# Changing an antibody Fv against a PhnB-like protein

The target is a PhnB-like domain-containing protein from Bacilli: MIKKLFPYLNFEGTGREAAHFYTEVLSGKLVGMMTFGDANDGDMEGMPDSAKDLVMNAQIDLKNGDMLMISDVVPGLGMPEFKQGNNITVTLFFDNVEEGRTVFNKLAEEGNIVMELQETFWTPLYGSLTDKFGIDWQISVEVEQN

The starting Fv, with heavy (HC) and light (LC) chains each numbered sequentially: VH: DVQLQESGPSLVKPSQTLSLTCSVTGDTRTLLQWSWIRKFPGNRLEYMGYVELDGDTFYNPSLKSRISITRDTSKNQYYLDLNSVTTEDTATYYCANDGLKYWGQGTLVTVSA VL: DIVLTQSPATLSVTPGNSVSLSCRASQSILEVLHWYQQKSHESPRLLIKYASFLFSGIPSRFRGRGRGTRFRLSINSVETEDFGMYFCQQGYTDNYTFGGGTKLEIK

All structures and binding outcomes here are computed predictions, not observations.

## LC L30Q/Y50R

Is binding enhanced by the LC L30Q/Y50R variant?

Prediction: No, greatly diminished. LC L30 lies against target strand residues L30, V31 and G32, while LC Y50 rests on target H20 and hydrogen-bonds to E24. The variant cannot be placed reliably; either polar replacement may spoil the packing.

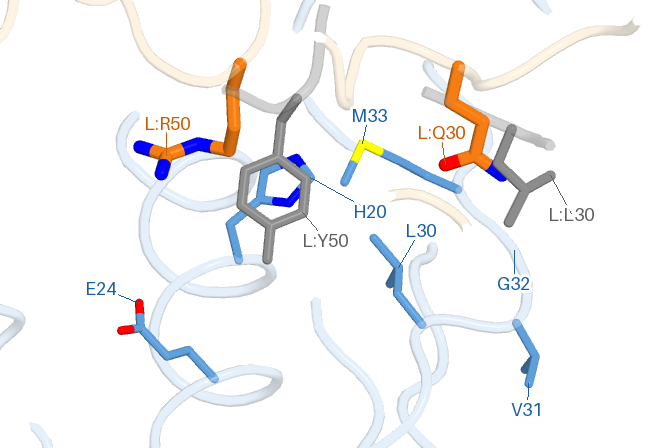
LC L30Q/Y50R near target H20, E24 and L30–M33, with old side chains gray, new ones orange and target residues blue. The close-ups each come from a single predicted structure, whose polar contacts are dashed; some don't hold up in repeat predictions, and the text doesn't count them.

## HC T30N

Is HC T30N a better binder than the running best?

Prediction: No, a much poorer one. In CDR-H1, T30 sits against target helix residues N105 and K106, with a backbone hydrogen bond to K106. Asparagine yields no dependable pose. It could make the same backbone bond, so threonine's branched shape may be what matters.

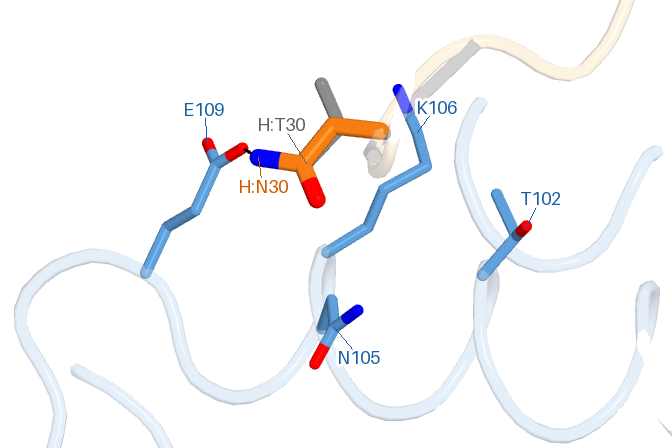
HC T30N near target N105 and K106.

## HC Y50E/K101V and LC Y50M

What does HC Y50E/K101V with LC Y50M do to binding?

Prediction: It weakens binding sharply. HC Y50 only grazes target K63, but HC K101 and LC Y50 both engage target E24. Neither valine nor methionine can replace their polar bonds, possibly explaining why no credible complex emerges.

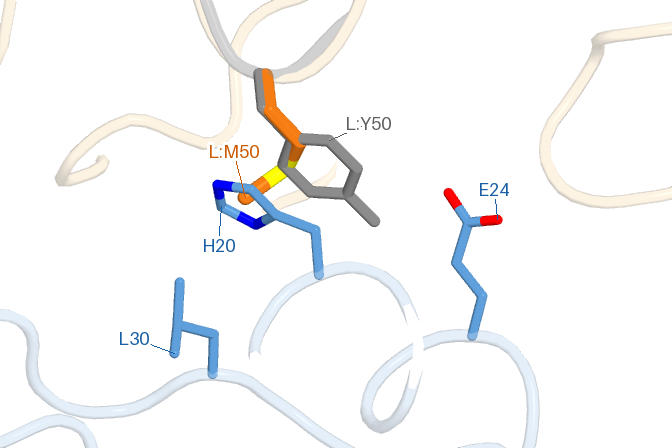
LC Y50M, overlaid on the earlier pose, near target H20 and E24.

## HC L32Y and LC Y92I

Does HC L32Y with LC Y92I enhance binding?

Prediction: Yes, and this becomes the running best. HC position 32 trades packing on target T102, V103 and K106 for contact with S27 and a hydrogen bond to E99, which leucine cannot make. LC I92 only brushes target K29, where tyrosine packed. Salt bridges appear from LC D94 to target K29 and HC D54 to target K63. Neither change can be credited alone.

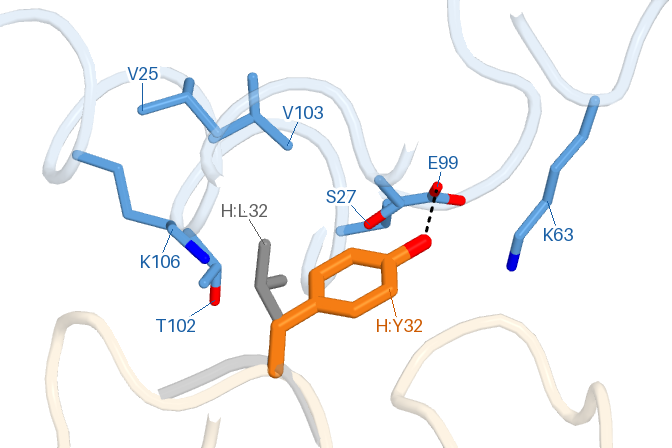
HC L32Y near target S27, E99 and T102.

## HC L53S

Does HC L53S bind better than the running best?

Prediction: No, far worse. In CDR-H2, leucine covers target helix residues E98 and T102. Serine makes no lasting contact and is probably too short and polar to fill that space.

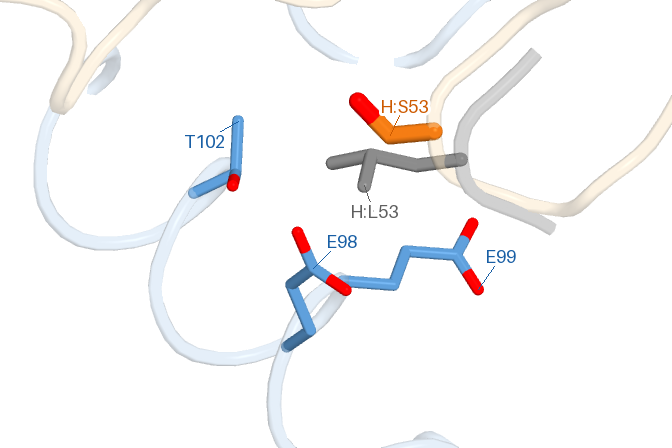
HC L53S near target E98 and T102.

## LC L30F/F53Y/T93D

What does LC L30F/F53Y/T93D do to binding?

Prediction: It weakens binding. LC F30 extends the strand contact to target M33, but LC Y53 keeps only R16 of the target R16, E17 and H20 patch. LC D93 loses a faint touch on target K29, and LC D94's salt bridge there disappears. The losses may outweigh the added packing.

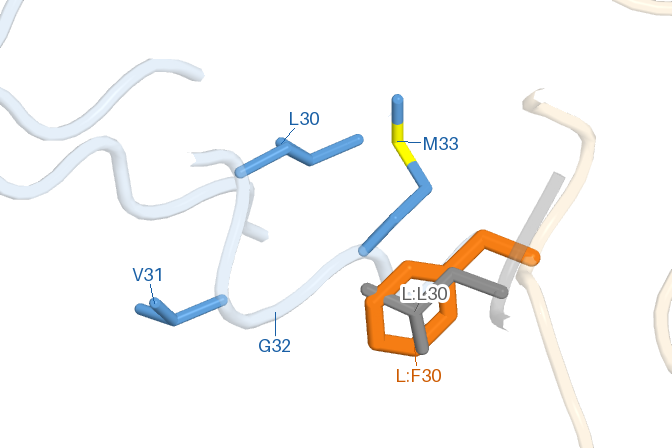
LC L30F beside target L30–M33.

## HC Y32W/L53F and LC Y50R

Is binding enhanced by HC Y32W/L53F with LC Y50R?

Prediction: No, greatly diminished, and the pose is uncertain. Larger rings may crowd the target helix around E99 and T102, and HC position 32 gives up its hydroxyl. LC Y50R, facing target H20 and E24, again accompanies a large loss but is not isolated.

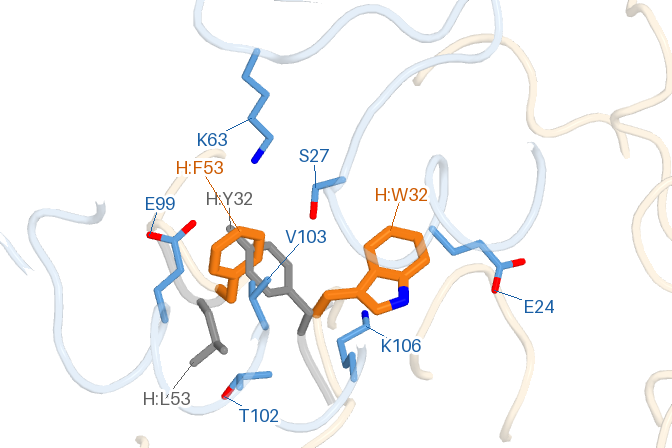
HC Y32W/L53F, overlaid on the earlier pose, near target E99 and T102.

## LC F53D

Is LC F53D a better binder than the running best?

Prediction: Yes, and it is carried forward. In CDR-L2, a ring lying across target R16, E17 and H20 gives way to an aspartate that hydrogen-bonds to H20. A small polar group seems to suit this charged helix surface better than broad packing.

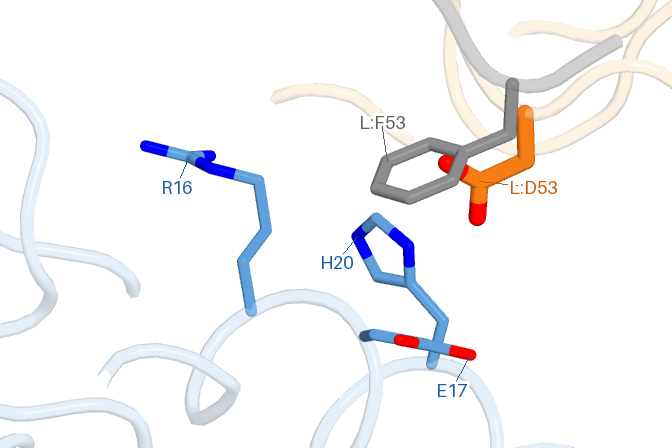
LC F53D near target R16, E17 and H20.

## LC E31I

What does LC E31I do to binding?

Prediction: It weakens binding severely. This CDR-L1 glutamate forms a salt bridge with target R16, hydrogen-bonds to H20 and lies against M33. Isoleucine can make neither polar bond, which probably explains the lack of a reliable pose.

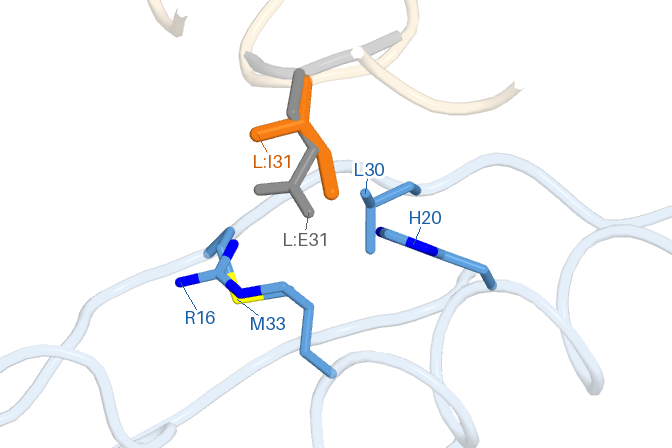
LC E31I, overlaid on the earlier pose, near target R16, H20 and M33.

## HC Y32L and LC D53Y

Is binding enhanced by HC Y32L with LC D53Y?

Prediction: No, diminished. HC L32 spreads along the target helix but loses the hydrogen bond to E99. LC Y53 rests on target R16 and H20 without aspartate's hydrogen bond. Framework HC R71 also loses a salt bridge to target E98. Extra packing and new hydrogen bonds elsewhere apparently do not compensate.

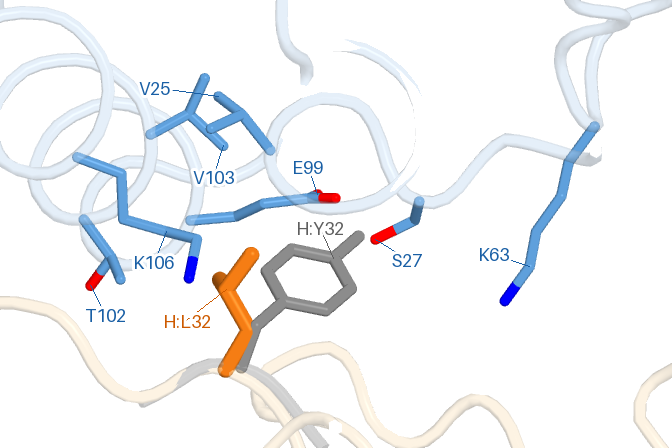
HC Y32L near target E99, T102, V103 and K106.

## LC Y50L

Does LC Y50L make a better binder than the running best?

Prediction: No, a poorer one. Leucine still touches target H20 but loses both packing and hydrogen bonding with E24. Nearby CDR-L1 contacts with target L30, V31 and M33 also thin out, suggesting that tyrosine helps seat the light chain.

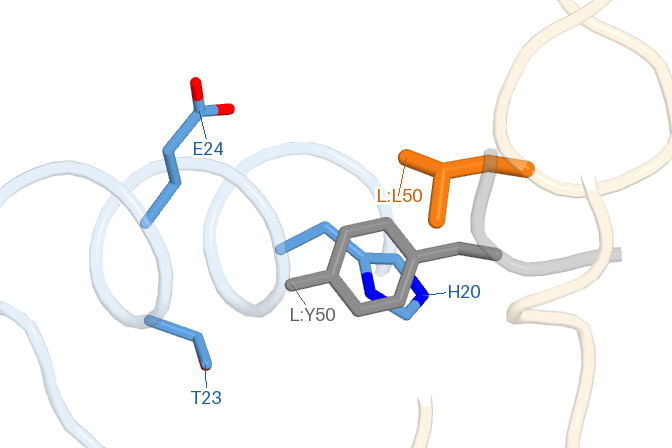
LC Y50L near target H20 and E24.

## HC D54Q and LC E31Y/D94Q

What does HC D54Q with LC E31Y/D94Q do to binding?

Prediction: It weakens binding greatly, leaving no trustworthy pose. The replaced acids pair with target K63, R16 and K29, respectively, and their neutral successors cannot form salt bridges. Given the LC E31I result, losing that glutamate might suffice.

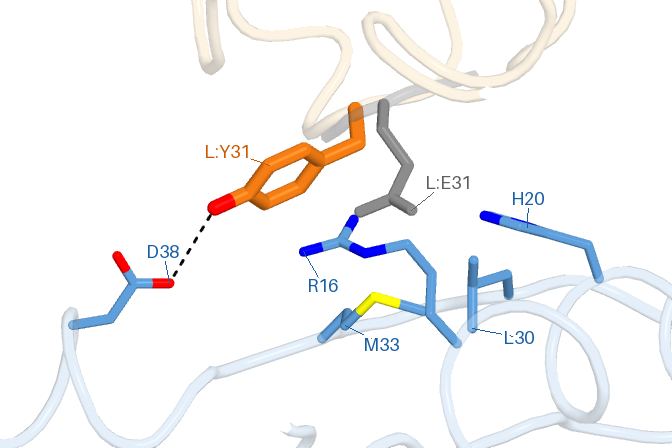
LC E31Y near target R16, H20 and M33.

## HC G99L and LC D94G

Is binding enhanced by HC G99L with LC D94G?

Prediction: No, essentially unaltered, so the running best stays. In CDR-H3, leucine reaches target E24 where glycine made no steady contact. LC G94 gives up the salt bridge to target K29, and LC Y50 loses its hydrogen bond to E24. These effects may cancel, or each may be small.

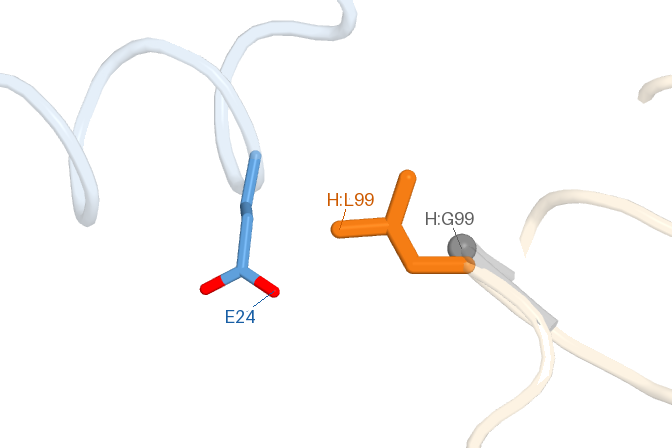
HC G99L beside target E24.

## HC R29F/W34F/G99F

Is HC R29F/W34F/G99F a better binder than the running best?

Prediction: Yes, and all three changes are kept. HC F29, like arginine, only skims target T102 and N105, and HC position 34 stays out of contact. HC F99 newly lies against target E24 and S27, a plausible but unisolated source of the gain. HC T30 and E52 gain hydrogen bonds to target K106 and S27, respectively. LC Y50 loses its bond to target E24, so that bond appears dispensable.

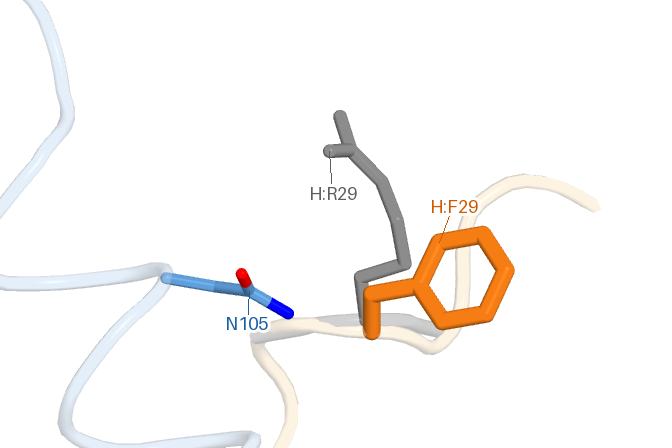
HC R29F near target N105.

## HC F29Y and LC I92F

What does HC F29Y with LC I92F do to binding?

Prediction: Nothing notable; binding holds steady, and neither change is kept. Before and after, HC position 29 just grazes target T102 and N105, and LC position 92 target K29 and L30. Both seem too peripheral for these swaps to matter.

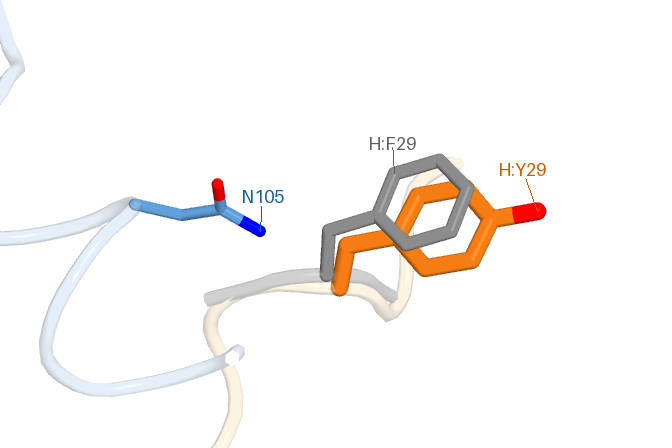
HC F29Y near target N105.

## HC L53K/D56I and LC L30Y

Is binding enhanced by HC L53K/D56I with LC L30Y?

Prediction: No, greatly diminished. HC K53 leaves target E98, E99 and T102 despite its complementary charge, and HC I56 forfeits the salt bridge to target K63. LC Y30 hydrogen-bonds to the backbone of target V31, apparently too little to offset those losses.

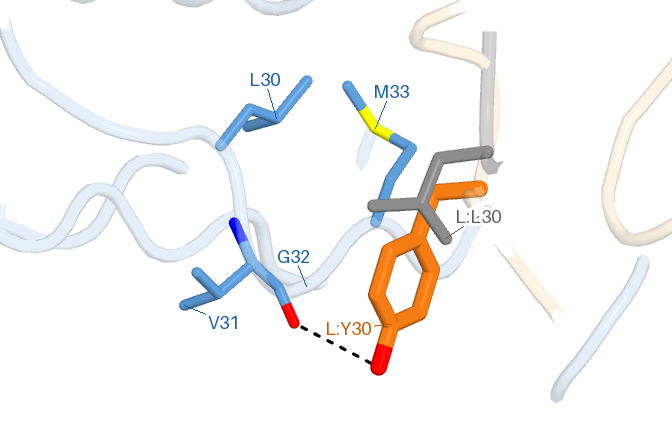
LC L30Y beside target L30–M33.

## The overall best design

The best design carries HC R29F/L32Y/W34F/G99F and LC F53D/Y92I. It is predicted to bind far better than the start, with a confidently modelled interface.

Its sequence is: VH: DVQLQESGPSLVKPSQTLSLTCSVTGDTFTLYQFSWIRKFPGNRLEYMGYVELDGDTFYNPSLKSRISITRDTSKNQYYLDLNSVTTEDTATYYCANDFLKYWGQGTLVTVSA VL: DIVLTQSPATLSVTPGNSVSLSCRASQSILEVLHWYQQKSHESPRLLIKYASDLFSGIPSRFRGRGRGTRFRLSINSVETEDFGMYFCQQGITDNYTFGGGTKLEIK

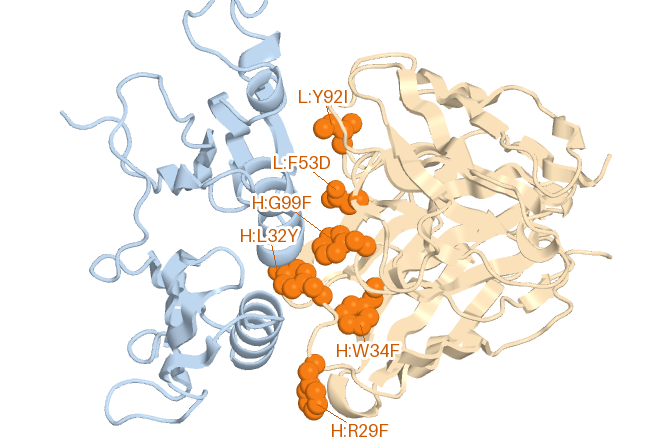
The final complex, with the target pale blue, the binder pale orange and side chains that differ from the start as orange spheres.

## What this target wants from a binder

Along the target helix spanning E98 to K106, the predictions favor threonine at HC 30, leucine at HC 53 and, from combined changes only, tyrosine at HC 32. HC E52, D54 and D56 supply acids for target K63, as HC D98 does for K106.

Around target R16 and H20, they favor acids at LC 31 and 53, with tyrosine packing at LC 50. Target E24 pairs with HC K101 and LC K49 and accommodates phenylalanine at HC 99. Leucine at LC 30 covers the target strand at L30–G32, and no variant replacing it is predicted to improve binding.

The predictions argue against removing the LC 31 acid, putting asparagine at HC 30 or polar residues at HC 53, and replacing the LC 50 ring. Even arginine or lysine facing target glutamates appears only in variants with weaker predicted binding. HC 29 and LC 92 look more tolerant.